User: The target is the phage gp6-like head-tail connector protein from Enterococcus cecorum.

Target sequence: MNKGMNLPERLKFCLEATIFKKTDEETLDILRKLQTDNTIVSIGKIPVHDFATAALIYLNVISYDENCTENTDYLLEVYTGFKKDYENGTLNL

Starting nanobody, numbered sequentially along the chain: QVQLVESGGGLVQAGGSLRLSCAASGSTYGIQIMGWYRQAPGKERELVAAISNNGRNKYYADSVKGRFTISRDNAKNTVYLQMNSLKPEDTAVYYCAAFDYVTMIEYWGQGTQVTVSS

A model of the two together, with the target as the first chain:
């Protein structure tokens, strides 16, 4: 739906949804569309869909047990750390 | 701004070893993964190895598995590539790279030459 976002914007969307705990219908619709995005992100060879899936797991919208992969486990650890640091004032968005 | 500075390249005989270092400086908080690419003349750049900032997630290209080891020292913001059993096919410019998951910016070092003579 929102295919007007470039790659950094798509990844930032997933991060911000996670950090700000955004569960409104529009946000979730975008995250679900990003779950079909196979664009590979940089060094880690992690596709966009794993960032979106990790965000949805973090937000408790989809089940960890049914959706977890090695990539989503790593991203969940990253998101958890960023959220903690945001709450502590160490990370500014 | 993040700067990546590589060191440790050089000339070595086949069967020998080299250790590359990449020190990251500047605004490194969001850097969640660092690694090494290489590019031989006339070939496409390829990812050689990568390591997450917690050190638990590592990637190696099939061509280097068992010979190369990636590691990091978080106190120094430095990533290492230990290259053992070097072959002439490993000859390339090796580039350090890092990806920041907050800013979504990818950073690159200047490259360091590794030359393996037969």
């Amino acid at each position: 739906m929102n295919k007007g976002m470039n790659l950094p914007e798509r990844l930032k969307f997933c991060l911000e949804a996670t950090i700000f705990k955004k569960t409104d219908e529009e946000t979730l619709d975008i995250l679900r569309k990003l779950q079909t995005d196979n664009t590979i992100v940089s060094i880690g060879k992690i596709p966009v869909h794993d960032f979106a899936t990790a965000a949805l797991i973090y937000l408790n919208v989809i089940s960890y047990d049914e959706n977890c992969t090695e990539n989503t486990d790593y991203l969940l650890e990253v998101y958890t750390g960023f959220k903690k640091d945001y709450e502590n004032g160490t990370l500014n968005l | 701004q993040v700067q990546l500075v590589e060191s440790g390249g050089g000339l070595v005989q086949a069967g020998g070893s080299l250790r590359l270092s990449c020190a990251a400086s500047g605004s490194t908080y969001g850097i969640q993964i660092m690694g090494w690419y290489r590019q031989a003349p006339g070939k496409e750049r390829e990812l050689v190895a990568a390591i997450s900032n917690n050190g638990r997630n590592k990637y190696y290209a099939d061509s280097v598995k068992g010979r190369f080891t990636i590691s990091r020292d978080n106190a120094k913001n430095t990533v290492y590539l230990q290259m053992n059993s070097l072959k002439p096919e490993d000859t390339a410019v090796y580039y350090c790279a890092a990806f920041d998951y907050v800013t979504m910016i990818e950073y690159w070092g200047q490259g360091t030459q590794v030359t393996v003579s037969s």

All structures and binding effects here are computed predictions, not measurements.

What do the nanobody substitutions Y59D and Y101F do in the first trial?

Advisor: Predicted binding is improved, and the pair becomes the baseline. In CDR3, F101 keeps the tyrosine's contacts with target F51, Y74, L75 and F82, though not V78. Such a hydrophobic patch plausibly suits a ring without a hydroxyl. Position 59 in CDR2 only grazes target K45 either way, while binder Q32 and N57 gain hydrogen bonds to target Y74 and E70. Neither substitution can take sole credit.

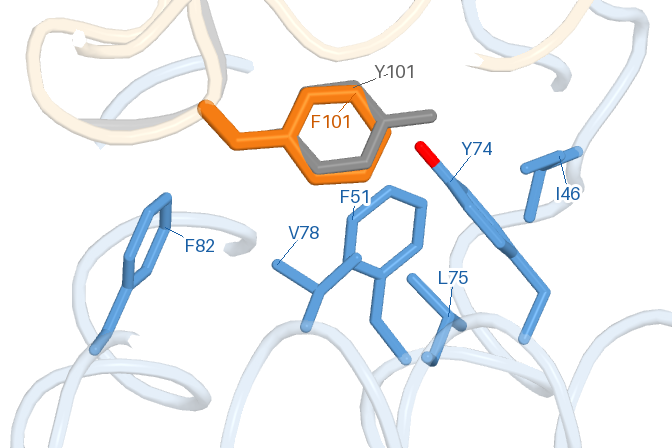
Y101F beside target F51, Y74, L75 and F82, with the old side chain gray, the new one orange and target residues blue. Here and below, any dashes link polar atoms that lie close in one sampled model; the discussion ignores those that don't recur across predictions.

User: What about F99Y with F101Y?

Advisor: Predicted affinity falls sharply, and no reliable binding pose emerges. F99 in CDR3 rests on target L11, V41 and I43 in the baseline, so both substitutions bring hydroxyls to nonpolar surfaces. The starting design accommodates Y101, which casts suspicion on Y99 or the combination.

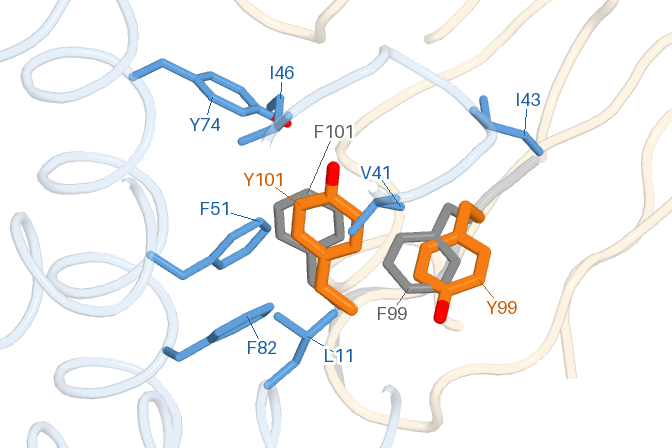
F99Y and F101Y with target L11, V41, I43, F51, Y74 and F82.

User: And Q32M with F101E?

Advisor: Predicted binding is greatly reduced, with no dependable model of the complex. Methionine cannot reproduce the side-chain hydrogen bond from Q32 in CDR1 to target Y74, and glutamate puts a charge where F101 meets hydrophobic residues. Burying that charge is probably costly, though its share is unknown.

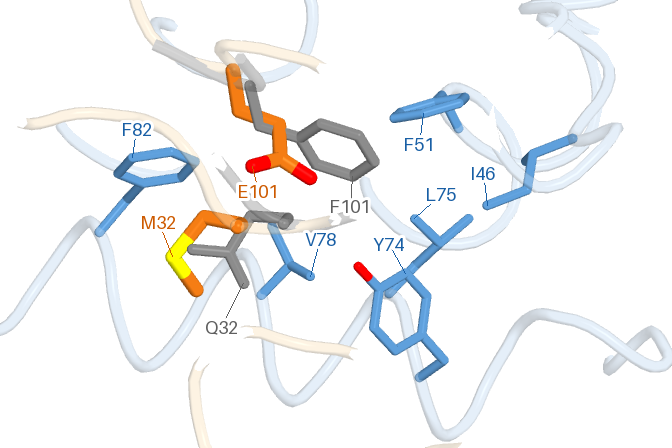
Q32M and F101E with target F51, Y74, L75, V78 and F82.

User: How do N54Y and M104L fare?

Advisor: Predicted affinity drops steeply, and the pose becomes uncertain. In the baseline, N54 in CDR2 hydrogen-bonds to target E77, while M104 in CDR3 lies against target P8, L11, K12 and L15. Either a bulky ring replacing the small amide or a branched leucine replacing flexible methionine could spoil the fit.

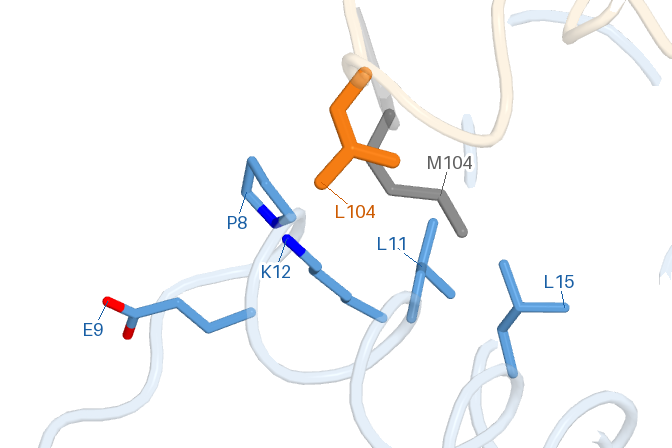
M104L near target P8, L11, K12 and L15.

User: What happens with I33T and S52G?

Advisor: Predicted binding is reduced. I33 in CDR1 spans target I43, G44, I46 and Y74, but the smaller, more polar threonine reaches only I43. In CDR2, G52 retains little of the serine's contact with target Y74. Lost packing is a likely cause.

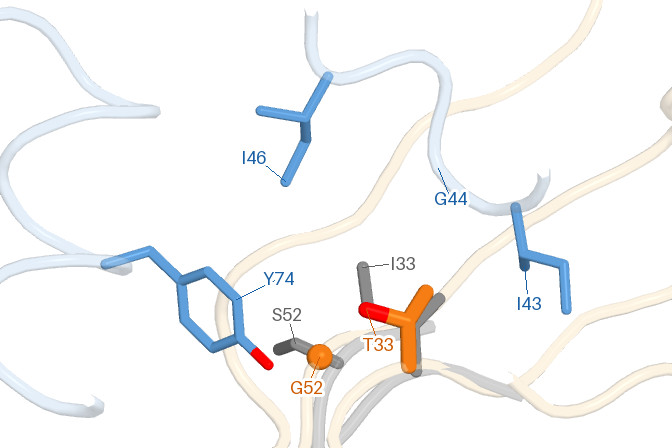
I33T and S52G with target I43, G44, I46 and Y74.

User: What does D59G do alone?

Advisor: It lowers predicted affinity. The aspartate only brushes target K45, and glycine makes no consistent contact. So faint a contact explains little, although lost charge attraction or a looser backbone might contribute.

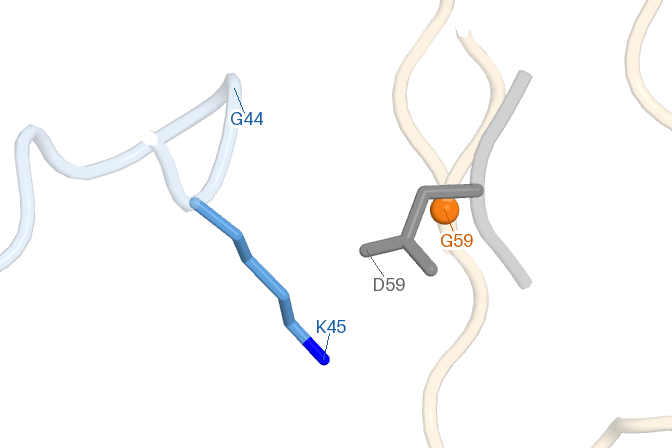
D59G near target G44 and K45.

User: How about R56N with V102Y?

Advisor: Predicted binding is much reduced, and the nanobody finds no convincing pose. Neutral asparagine cannot keep the salt bridge from R56 in CDR2 to target E77. V102 in CDR3 fits against target F82 and L91, where tyrosine may be too large.

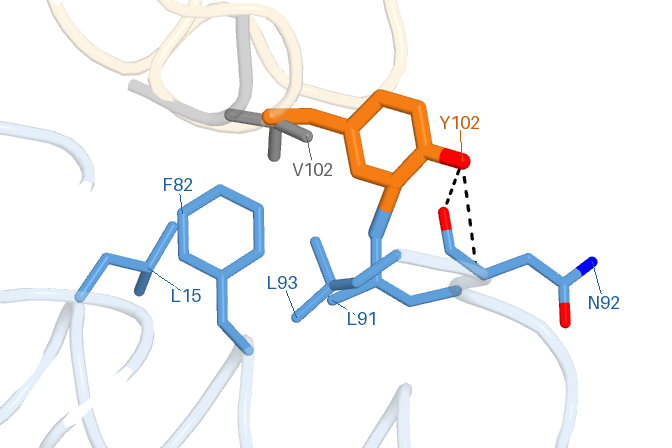
V102Y among target L15, F82, L91 and L93.

User: What follows from Y29E and R56Y?

Advisor: Predicted affinity falls. Y29 in CDR1 lies against target F82, D85 and L91 and hydrogen-bonds to D85, whereas glutamate merely skims T90 and L91. An acid is probably a poor partner for target D85. Y56 also gives up the salt bridge to target E77, so both may contribute.

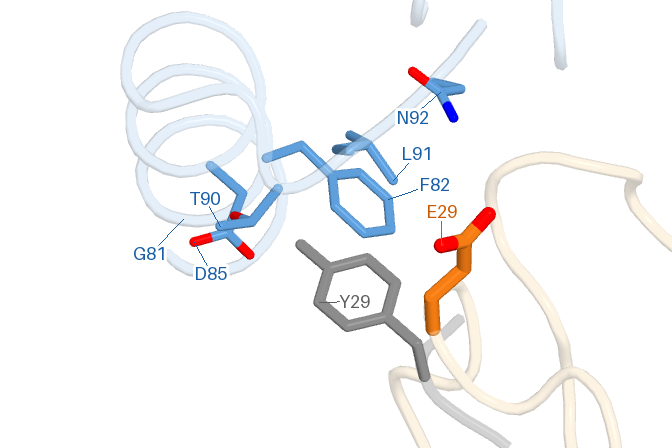
Y29E near target F82, D85, T90 and L91.

User: And N53K with D59Y?

Advisor: Predicted binding is essentially unchanged, so the baseline stays. Position 53 in CDR2 hardly reaches target Y74 with either residue. The restored Y59 packs against target K45 with no net benefit, suggesting that position 59 need not be acidic in this pose.

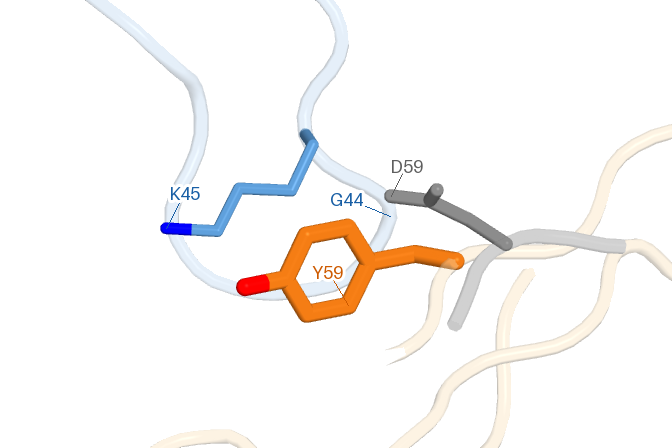
D59Y beside target G44 and K45.

User: What do I33L and N54L do?

Advisor: They reduce predicted binding. L33 keeps target I43 and Y74 but loses G44 and I46, perhaps because it branches differently. L54 cannot make the asparagine's hydrogen bond to target E77, and binder Q32 and V102 also lose hydrogen bonds.

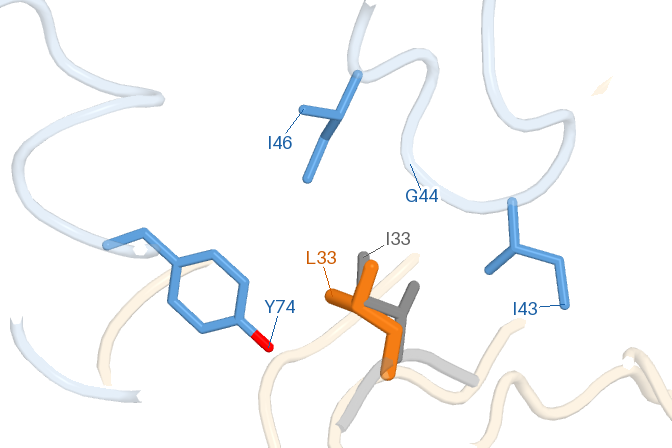
I33L with target I43, G44, I46 and Y74.

User: What is the effect of G35W?

Advisor: Predicted affinity rises, and W35 joins the baseline. Glycine at this CDR1 position scarcely meets target I43, while tryptophan packs against I43 and G44, apparently filling unused space. The pose also shifts. Binder Y29 reaches target N92, A50 meets target Y74, and S52 hydrogen-bonds to target E77. In exchange, binder Q32 loses its hydrogen bonds to Y74 and binder I33 leaves I43.

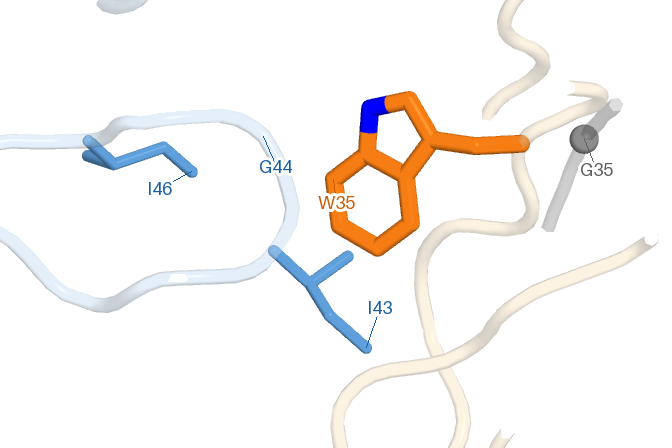
G35W with target I43, G44 and I46, the old binder laid onto the new pose.

User: How does N53K fare alongside F99L?

Advisor: Predicted binding is improved, and both are carried forward. K53 keeps the asparagine's backbone hydrogen bond to target E77, and its charge may suit that acidic neighborhood. L99 holds target V41 but gives up L11. Binder Y29 and E106 gain hydrogen bonds to the backbones of target N92 and S42, so the benefit may be indirect, and it cannot be assigned to either substitution.

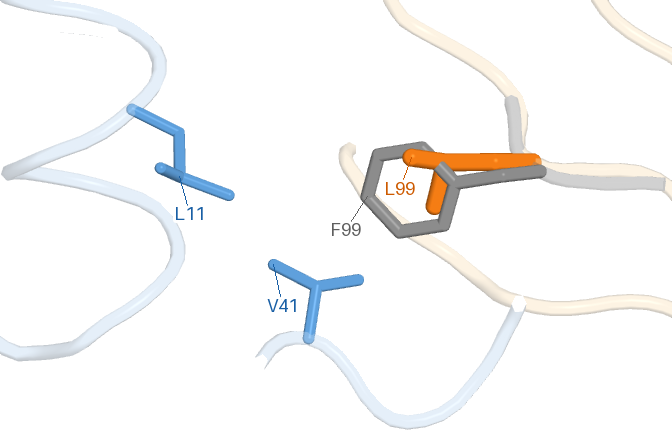
F99L beside target L11 and V41.

User: What about Q32E with E106D?

Advisor: Predicted affinity holds about level, and neither is kept. E32 packs against target V78 and F82 as glutamine does. In CDR3, the shorter D106 loses hydrogen bonds to the backbone of target S42 and I43, but retains one to the S42 side chain and still touches I43, which may suffice.

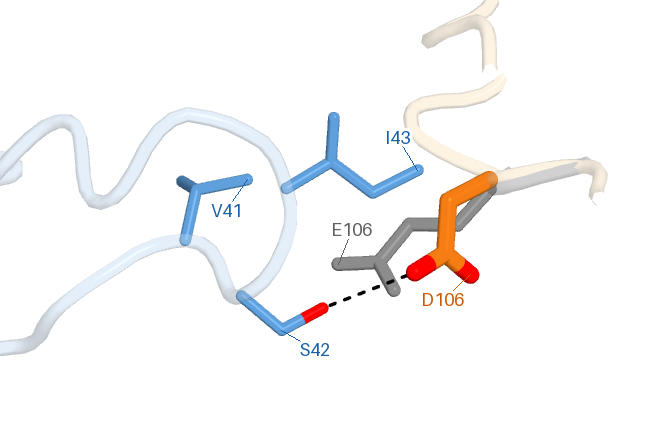
E106D with target V41, S42 and I43.

User: And N57D alone?

Advisor: Predicted affinity falls a long way. N57 in CDR2 lies against target D73 and Y74 and hydrogen-bonds to target E77. Aspartate is nearly the same shape, but it loses that bond and places a negative charge close to both acids. Repulsion is the likely explanation.

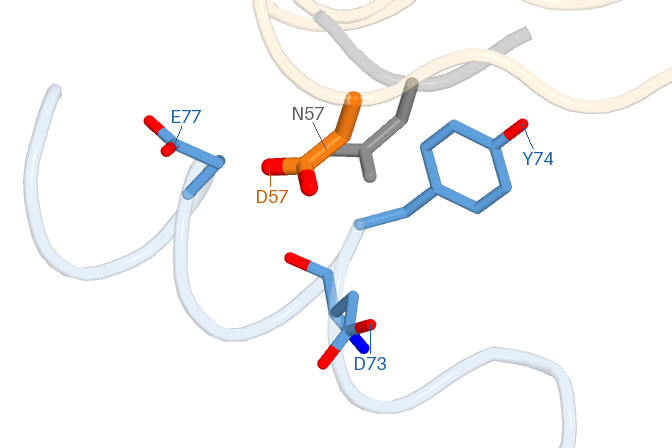
N57D beside target D73, Y74 and E77.

User: What comes of Y29V with N57S?

Advisor: Predicted binding is strongly reduced. V29 touches target D85 and L91 but loses the tyrosine's packing on F82 and its hydrogen bonds to D85 and the N92 backbone. S57 still hydrogen-bonds to target E77, making valine the likelier cause, although binder K53 and N54 also lose backbone bonds to E77.

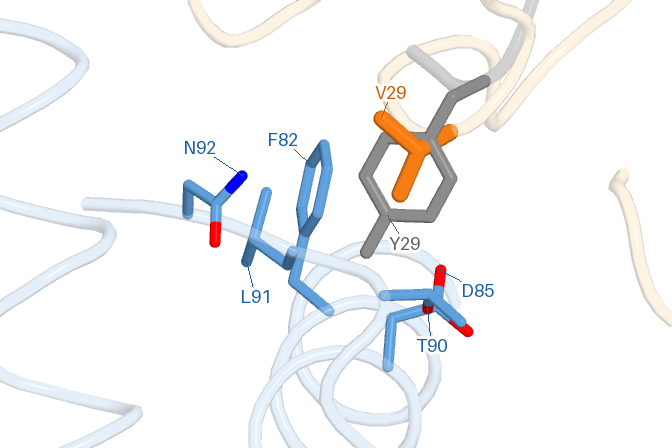
Y29V near target F82, D85, L91 and N92.

User: What does Y29F do?

Advisor: It causes a large fall in predicted affinity. Removing just the hydroxyl eliminates the hydrogen bonds to target D85 and the N92 backbone, and the ring only grazes target F82 and T90. The hydroxyl appears to hold the ring in place. Swapping tyrosine for phenylalanine is compatible with the hydrophobic site around binder position 101, but this site offers polar partners.

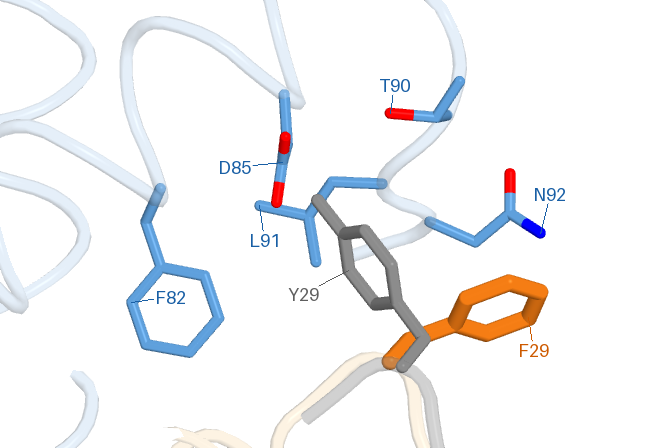
Y29F near target F82, D85, T90 and N92.

User: How about Q32E with I105E?

Advisor: Predicted binding stays about the same, as does the baseline. E32 again preserves the packing on target V78 and F82, and position 105 in CDR3 has no lasting target contact with either residue. Added negative charge seems tolerable at these positions.

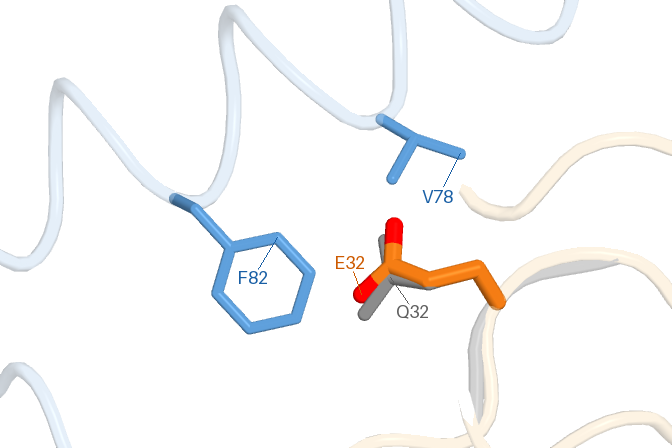
Q32E beside target V78 and F82.

User: What happens with A50W and N54S?

Advisor: Predicted affinity drops markedly. W50 in CDR2 contacts target Y74, as alanine already does, while S54 loses all of the asparagine's hydrogen bonding and packing with target E77. Binder Y29 also comes away from target F82 and D85. The large ring may displace the nanobody, but the lost E77 bonds could matter as much.

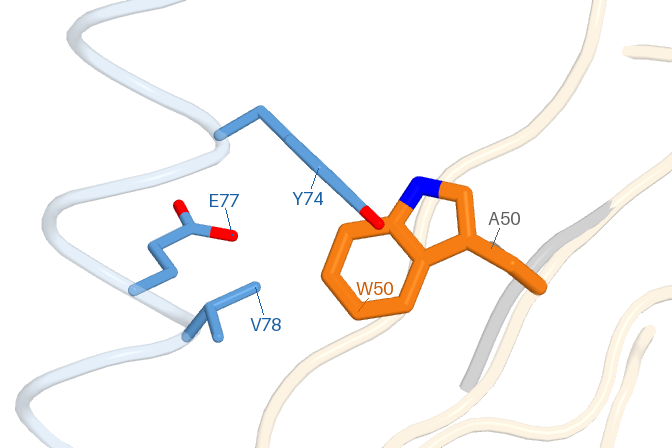
A50W with target Y74, E77 and V78, the old binder laid onto the new pose.

User: And W35G with T103N?

Advisor: Predicted binding is reduced by a wide margin. The tryptophan's packing on target I43, G44 and I46 dwindles to a faint contact with I43. The pose shifts, breaking hydrogen bonds from binder Y29 and Y37 to the target backbone. Position 103 in CDR3 is peripheral with either residue, and G35W helps on its own, so losing tryptophan is probably the main cause.

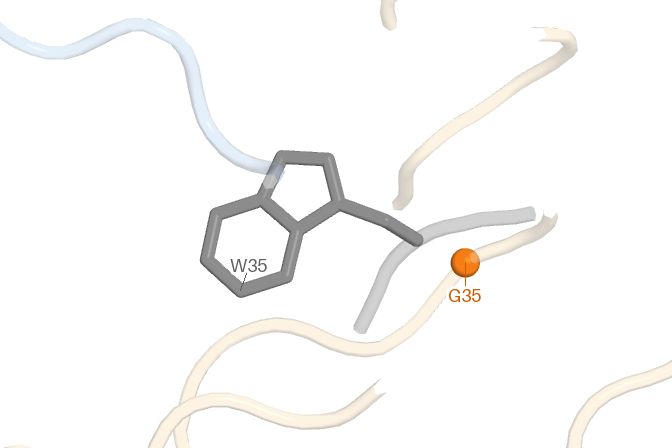
W35G, with the old binder laid onto the new pose and no target residue close enough to draw.

User: Which design is best overall?

Advisor: The baseline carrying G35W, N53K, Y59D, F99L and Y101F. Its predicted binding is far better than the starting design's, and its interface is modelled with confidence.

Its sequence is: QVQLVESGGGLVQAGGSLRLSCAASGSTYGIQIMWWYRQAPGKERELVAAISKNGRNKDYADSVKGRFTISRDNAKNTVYLQMNSLKPEDTAVYYCAALDFVTMIEYWGQGTQVTVSS

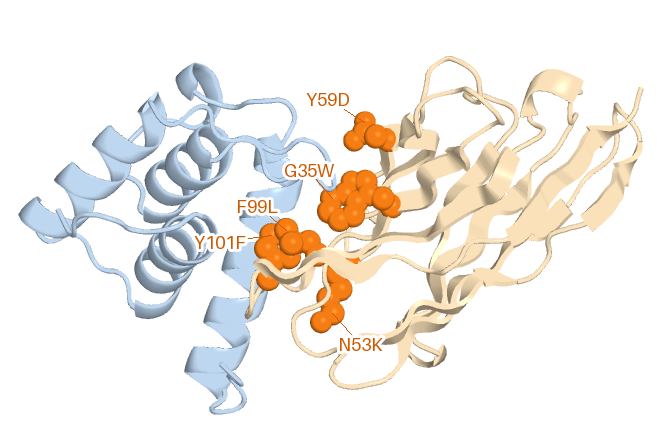
The final complex, with the target pale blue, the binder pale orange and side chains that differ from the start as orange spheres.

User: What does this target want from a binder?

Advisor: The predictions favor hydrophobic packing flanked by well-placed hydrogen bonds. Single substitutions give the clearest evidence: a large ring at binder position 35 against target I43, G44 and I46, tyrosine at 29 to bond with target D85 and N92, and a neutral hydrogen-bond donor at 57 facing target E77.

With less certainty about each position, they favor nonpolar CDR3 side chains: F101 against target F51, L75, V78 and F82, V102 against F82 and L93, L99 against V41, and M104 against P8 and L11. Binder S52 and N54 add hydrogen bonds to target E77, D59 bonds to target Y74 in the final pose, and either acid at 106 can reach target S42. Binder positions 32 and 105 tolerate glutamate.

The predictions argue against an acid beside target D73 and E77, removing the Y29 hydroxyl, and glycine at binder position 35 or 59. Paired substitutions also suggest avoiding charge at 101, extra bulk at 50 or 102, and replacing I33, N54 or R56.